Designing a small helical binder for a PIN domain protein

How do you hold on to a surface that is partly oily and partly charged? That is the problem posed by this site on a PIN domain-containing protein from Amycolatopsis, where leucines and aromatic rings lie among acidic and basic side chains. Covering nonpolar groups is generally favorable, but a polar group that loses its water needs a new partner.

The target sequence is: MILVADASFATKVLLEEEGTDIALSWWNEESAIWCAPSIVEVEVEAVLAVRQRRDPKVFGRHRHKLASTTWANMLDGFVLHTIDREVAHLASRLIRDHGPLRGADACYLAVAAQLLEEGPGTEVVLGSFDQQQRRAASAAGIPLTALSPPRSTEGPS

The starting design, an 89-residue minibinder, is: MEKIIDIIFEIVPGDFDEKQVDRLYSLMEELMAELKKSSPEDYEEAKGLYRSIKEEYESFRAGKTSSKRFKMAVIRFFWFVMRVRDKQQ

Predicted starting complex, target first:
């Protein structure tokens, strides 16, 4: 199982907010392979920096330091994909066919689509909490993670 | 609280040993004893987090899982500690 994780999905693992339980279920799945375009490194850093500037009392020194340290460890486990000409062309087509869609967001879809084509029988899903990106992925036939966990008999253990 | 934060920052970033985990457990038990007196709701949450950390560590030691599940359970406890500290400011 390959998960193409965008910055919003990765950030849910790093922080404690709505959707974290879904993201953690994937992180805790030992057989899941986390993939992303290489820009995910920069995008998550930007998210953390914005959080610190916007809400420094809540996202203070210890929270930021732990999130940054955790992200470095997570990123070492990612299979990162270069945004080469082929990925860029596919991302451009996805924008034209399924826009509106931001350029960076289209790169995640392009990587997911490329993996689906290259790995027959390989399960690939896009992990995102961005509704615009999810709409475009759905329209392009790219499988998506669920936005809520499967029904549970007990609370989290 | 600072001792718990310190040990978490020893365990999460890299390699860790059983002595560091034992130290974490001892500090968590001290915190839980304090919370049992001051905040029953926080005490119950801390108990759940402690159980989860122990289960993930045992699973890691048994070779059933990698250390990443254990470390994530410790990170969830860090967020709990920060919430408790924010209430006490």

All structures and binding outcomes here are computational estimates, and none has been measured. Each variant is built from and compared with the incumbent, the best design so far. Replacements are always in the binder, and the residues they contact belong to the target.

What happens with Phe9 to Tyr, Arg69 to His and Met72 to Ser? Phe9, in helix 1, lies against the target's His62, Lys65 and Leu66. In helix 4, Arg69 hydrogen-bonds to the backbone of Asn28, and Met72 covers Val13, Leu24 and Trp27. Predicted affinity is higher, and this variant becomes the incumbent. Tyr9 keeps the ring's contacts and adds hydrogen bonding to His62, His69 retains the backbone bond, and Ser72 trades nonpolar contact for a hydrogen bond to Asn28. The binder's Ser66 and Arg76 also engage Glu30 and Asp21, though some contacts elsewhere disappear. The new polar pairings may explain the gain.

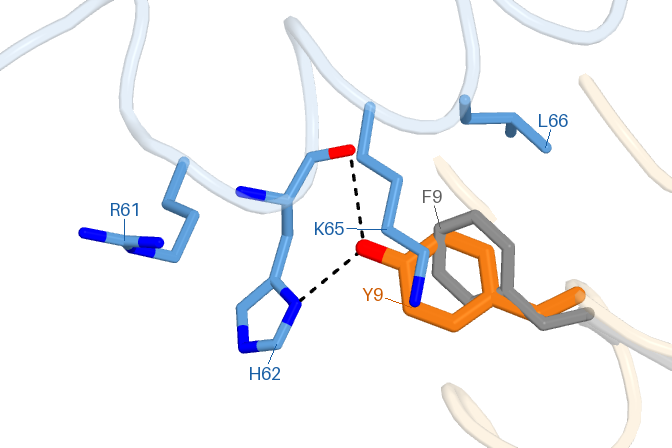
Phe9 to Tyr beside the target's His62, Lys65 and Leu66, with the old side chain gray, the new one orange and target residues blue. In every panel, a dashed line is a polar contact in that particular model; the description keeps to bonds found in a majority of the models.

Do Arg23 to Tyr and Phe60 to His matter? These positions, in helices 2 and 3, have no lasting contact with the target. Predicted affinity is essentially unchanged, so the incumbent stays. Neither new side chain engages the target, which probably accounts for the indifference.

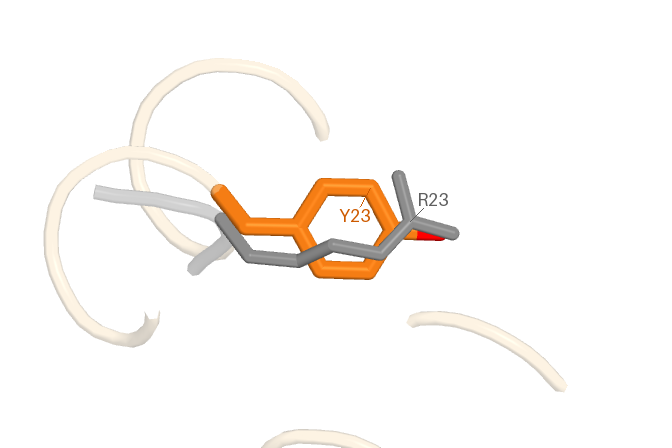
Arg23 to Tyr, with no target residue near enough to draw.

How about Ile4 to Leu with Ile75 to Thr? Ile4 in helix 1 has no regular partner, and Ile75 in helix 4 only grazes the target's Leu66 and Thr70. The pair gives much higher predicted affinity and is carried forward. Neither new residue holds a contact, although the binder's Pro13 now meets Leu66 and its Asp86 meets Lys57. The helices may settle differently, but the contacts do not explain so large a gain.

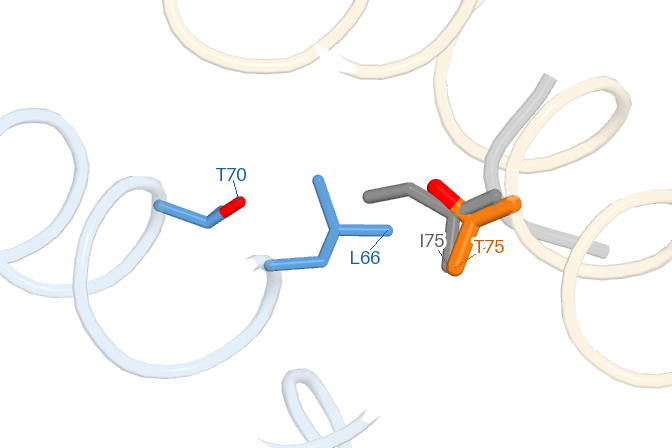
Ile75 to Thr near the target's Leu66 and Thr70.

What follows from Ile8 to Thr and Tyr9 to Phe? Ile8 brushes the target's Leu66, while Tyr9 hydrogen-bonds to His62. Predicted affinity is much lower. Thr8 rests on Leu66 and Phe9 keeps the ring's packing, but the hydrogen bonding is gone, and the binder's Pro13 and Trp79 lose contacts. The missing hydroxyl is a likely cause, though Thr8 may contribute.

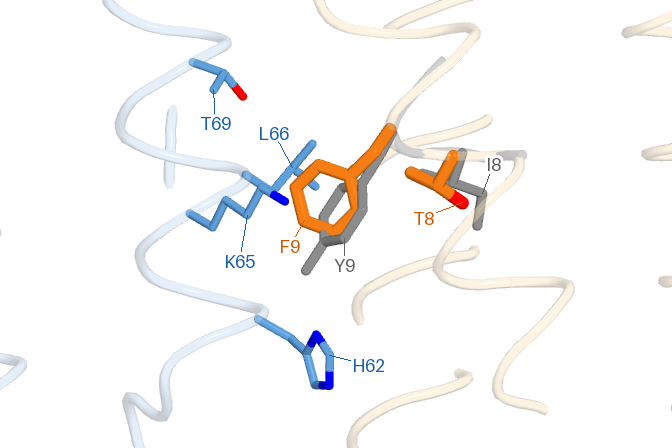
Tyr9 to Phe and Ile8 to Thr by the target's His62, Lys65 and Leu66.

What do Thr65 to Asn, Trp79 to Tyr and Met82 to Val do? Thr65, in a loop, skims the target's Glu30. In helix 4, Trp79 spans Leu15, Glu16, Thr20 and Leu24, and Met82 leans on His62 and Arg63. Predicted affinity drops steeply, and no reliable binding arrangement emerges. Shrinking two large side chains could leave their patches poorly covered.

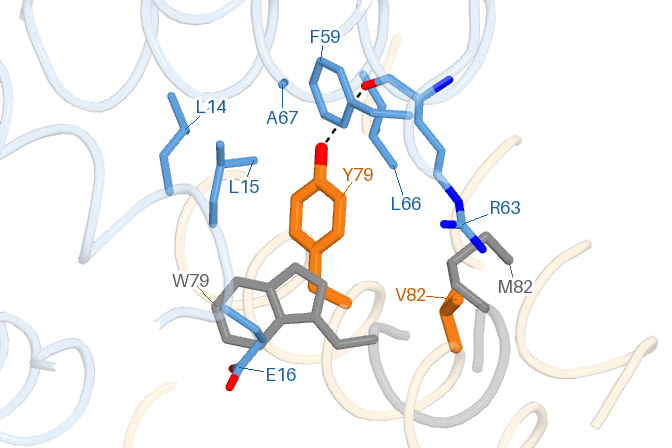
Trp79 to Tyr and Met82 to Val near the target's Leu15, Glu16, Phe59 and Arg63.

Where do Val12 to Ile and His69 to Gln lead? Val12 in helix 1 touches the target's Leu66, and His69 bonds to the backbone of Asn28. The result is lower predicted affinity. Both new residues preserve those contacts, so the cause is unclear. A small shift may be involved, since the binder's Pro13, Arg85 and Asp86 lose contacts, although Arg85 gains a hydrogen bond to His62.

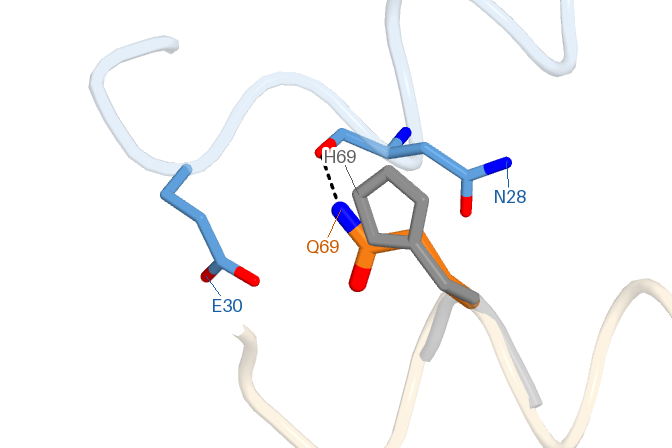
His69 to Gln beside the target's Asn28 and Glu30.

What about Arg83 to Tyr and Gln89 to Phe? Arg83 in helix 4 forms a salt bridge with the target's Glu16, and Gln89, at the binder's tail, rests on Val58 and Phe59. Predicted affinity is far lower, with the binder's placement uncertain. Tyrosine has no positive charge to offer Glu16, which could be the reason.

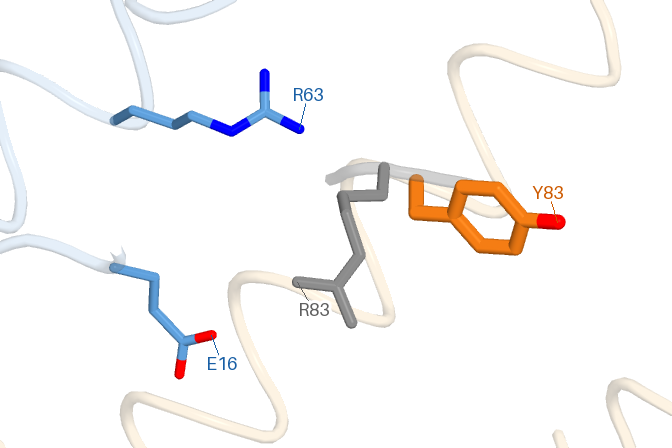
Arg83 to Tyr near the target's Glu16 and Arg63.

And if the same positions take Arg83 to Lys and Gln89 to Ser? The Glu16 bridge and the tail's contacts are again in play. Here too predicted affinity falls sharply, without a dependable model of the complex. Lysine keeps the charge, so arginine's reach and broad hydrogen-bonding tip may matter. Alternatively, losing Gln89 could hurt both variants.

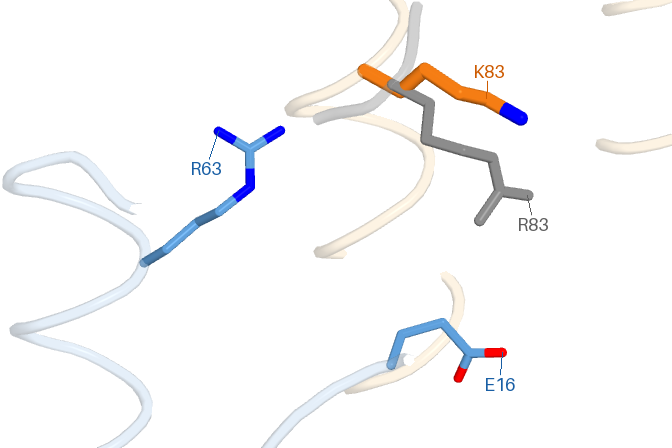
Arg83 to Lys near the target's Glu16 and Arg63.

How do Pro13 to Asn, Ser66 to Arg and Arg83 to His fare? In the binder's loops, Pro13 sits on the target's Leu66 and Thr69, and Ser66 hydrogen-bonds to Glu30. Arg83 pairs with Glu16. This combination has much lower predicted affinity and cannot be placed with confidence. Histidine is short and mostly neutral, probably a poor partner for Glu16, but either loop change could also be responsible.

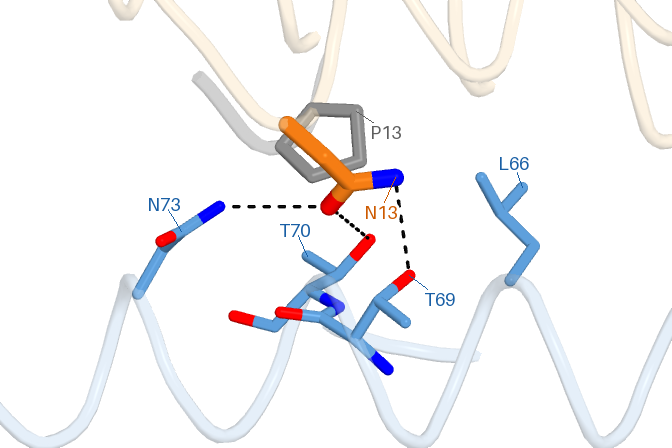
Pro13 to Asn near the target's Leu66, Thr69 and Asn73.

What comes of Arg76 to Lys and Arg85 to Met, both in helix 4? Arg76 makes a salt bridge with the target's Asp21, and Arg85 lies against Phe59. Predicted affinity rises, giving a new incumbent. Lys76 gives up the bridge and just brushes Leu24, while Met85 stays on Phe59. Uncharged methionine may suit that ring better, especially with the target's Lys57 and Arg63 nearby, and the Asp21 bridge appears dispensable.

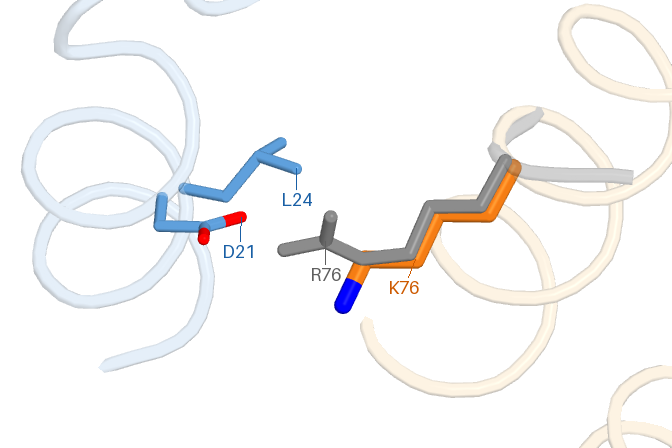
Arg76 to Lys near the target's Asp21 and Leu24.

What is the effect of Glu2 to Lys and Phe78 to His? Glu2 in helix 1 has only glancing contact with the target's His62, whereas Phe78 in helix 4 nestles among His62, Arg63 and Leu66. Predicted affinity is considerably lower. Lys2 finds no partner, His78 retains only Leu66, and the binder's Tyr9 loses its bond to the His62 side chain. A smaller, more polar ring probably fills this spot less well.

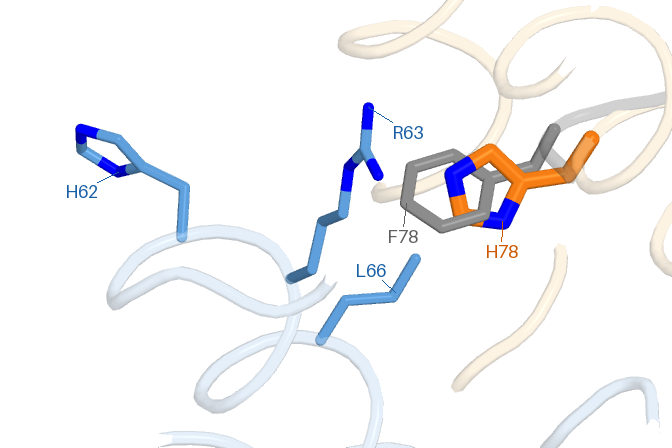
Phe78 to His among the target's His62, Arg63 and Leu66.

What of Ile5 to Val and Asp86 to Ile? Ile5 in helix 1 contacts the target's His62, and Asp86 in helix 4 touches Lys57 and forms a salt bridge with Arg63. Predicted affinity goes down. Val5 still reaches His62, but Ile86 touches Phe59 instead of the basic pair. That nonpolar contact seems not to repay the lost bridge.

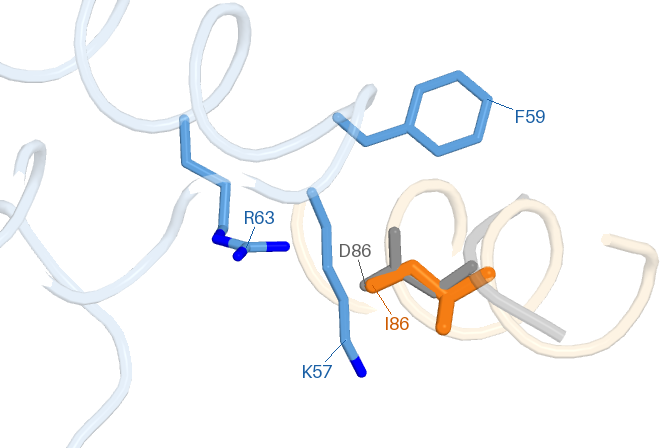
Asp86 to Ile near the target's Lys57, Phe59 and Arg63.

How does the binder respond to Phe78 to Ile and Asp86 to His? Both original residues meet the target's Arg63, one with a ring and one with a charge. A large fall in predicted affinity follows, with no trustworthy binding geometry. Removing a flat surface and an acid together may leave Arg63 poorly matched.

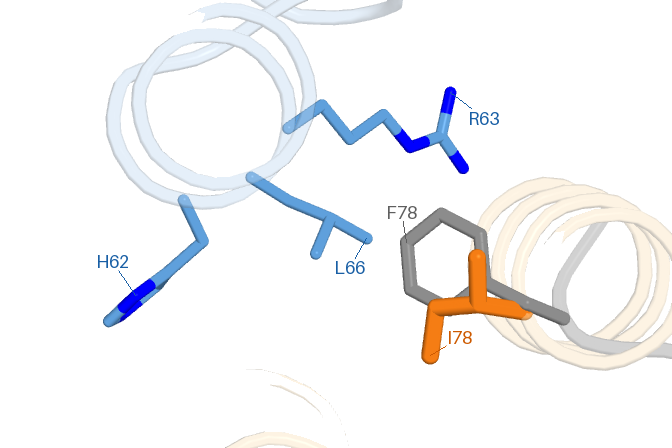
Phe78 to Ile among the target's His62, Arg63 and Leu66.

What happens with Ser72 to Tyr, Arg83 to Lys and Asp86 to Tyr? Ser72 hydrogen-bonds to the target's Asn28, while the other two bridge to Glu16 and Arg63. Predicted affinity is far lower, and the complex is poorly defined. Both salt bridges are disturbed, and a ring at 72 may crowd the interface, but these effects cannot be separated.

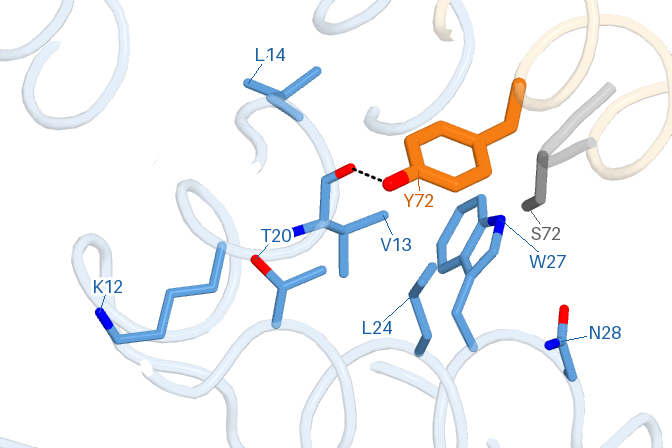
Ser72 to Tyr near the target's Val13, Leu24, Trp27 and Asn28.

How about Lys68 to Arg, Ser72 to Asp and Asp86 to Phe? Lys68 in helix 4 lies along the target's Trp27 and bonds to its backbone, Ser72 bonds to Asn28, and Asp86 pairs with Arg63. The variant's predicted affinity is much lower. Arg68 and Asp72 preserve their predecessors' contacts, while Phe86 keeps only Lys57. The lost bridge is again a suspect, as is the cost of partly burying a charge at 72.

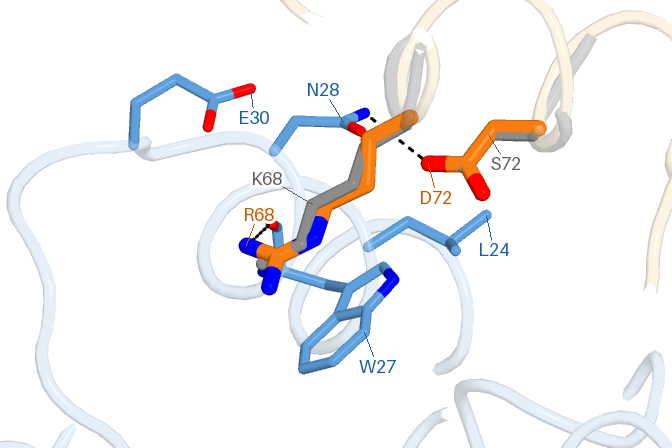
Lys68 to Arg and Ser72 to Asp by the target's Trp27, Asn28 and Glu30.

What do Tyr9 to Lys, Phe78 to Leu and Arg83 to Lys bring? Both rings contact the target's His62 and Leu66, and Arg83 holds Glu16. Predicted affinity plunges, and no convincing arrangement is found. Aromatic cover is lost, and Lys9 would put positive charge near the target's Lys65, either of which might add to any cost at 83.

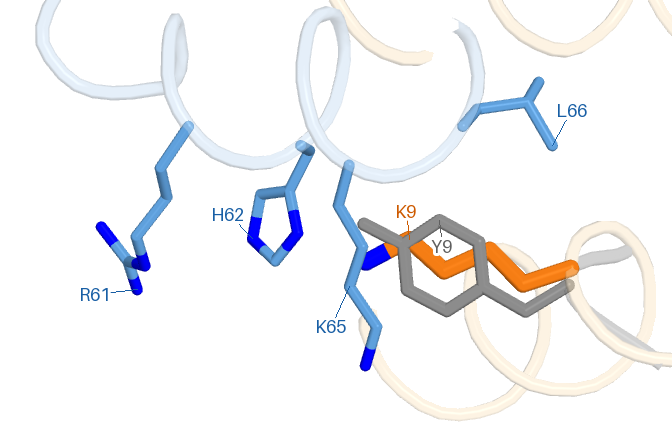
Tyr9 to Lys, overlaid on the incumbent's pose, near the target's His62, Lys65 and Leu66.

Where do Pro13 to Ala and Lys68 to Ala leave things? Pro13 rests on the target's Leu66 and Thr69, and Lys68 engages Trp27. They leave predicted affinity lower. Ala13 and the binder's Val12 make backbone hydrogen bonds to Asn73, but Ala68 scarcely reaches Trp27 and Asn28. The new bonds apparently do not offset the lost packing and the Trp27 bond.

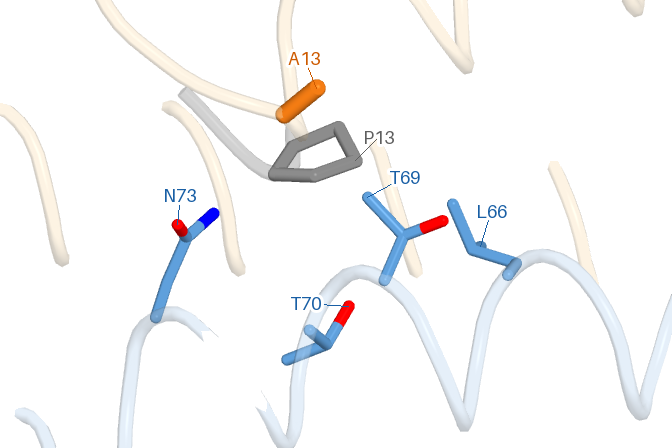
Pro13 to Ala near the target's Leu66, Thr69 and Asn73.

What results from Lys68 to Trp, Lys76 to Tyr and Met82 to Glu? Lys68 engages the target's Trp27, Lys76 grazes Leu24, and Met82 lies against His62 and Arg63. Predicted affinity is much lower, and the binder has no well-defined position. The bulky rings may not fit, and glutamate may substitute poorly for methionine's nonpolar surface.

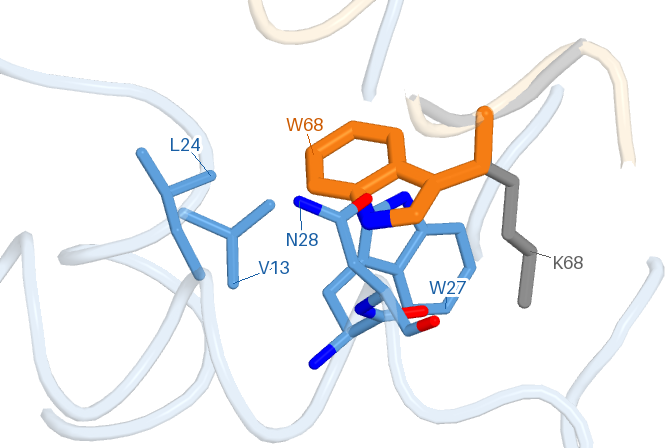
Lys68 to Trp, overlaid on the incumbent's pose, near the target's Leu24, Trp27 and Asn28.

The best design is therefore the incumbent carrying Leu4, Tyr9, His69, Ser72, Thr75, Lys76 and Met85. Its interface is modelled with confidence, and its predicted affinity is far higher than the starting design's.

Its sequence is: MEKLIDIIYEIVPGDFDEKQVDRLYSLMEELMAELKKSSPEDYEEAKGLYRSIKEEYESFRAGKTSSKHFKSAVTKFFWFVMRVMDKQQ

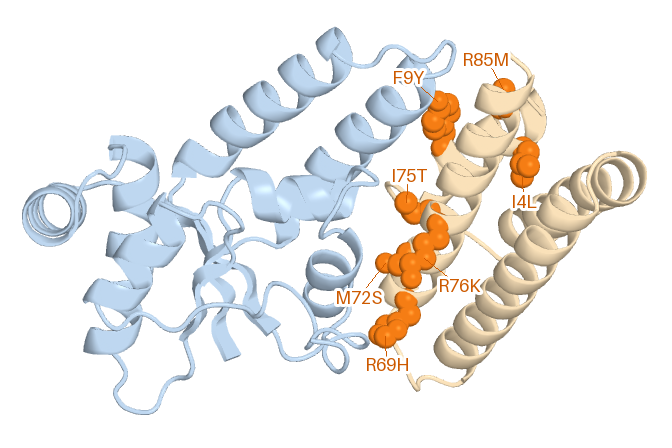
The final complex, with the target pale blue, the binder pale orange and side chains that differ from the start as orange spheres.

So what does this target want? Since replacements came in groups, the lessons for single positions are inferences. The predictions favor a binder with aromatic rings at 9 and 78 around the target's His62 and Leu66, specifically a hydrogen-bonding tyrosine at 9 and phenylalanine at 78. The binder's Ile5, Val12, Pro13 and Met82 extend that nonpolar cover, Trp79 spans the target's Leu15 to Leu24 patch, and Met85 suits its Phe59.

Around this packing, the predictions favor matched polar groups: binder Arg83 for target Glu16, Asp86 for Arg63, Ser66 for Glu30, Lys68 for the Trp27 backbone, and His69 and a small, neutral Ser72 for Asn28. They argue against shrinking the central rings, removing the acid at 86, or assuming that lysine can stand in for Arg83. They also allow some contacts to go, as the best design does without both Met72's packing and the salt bridge to the target's Asp21.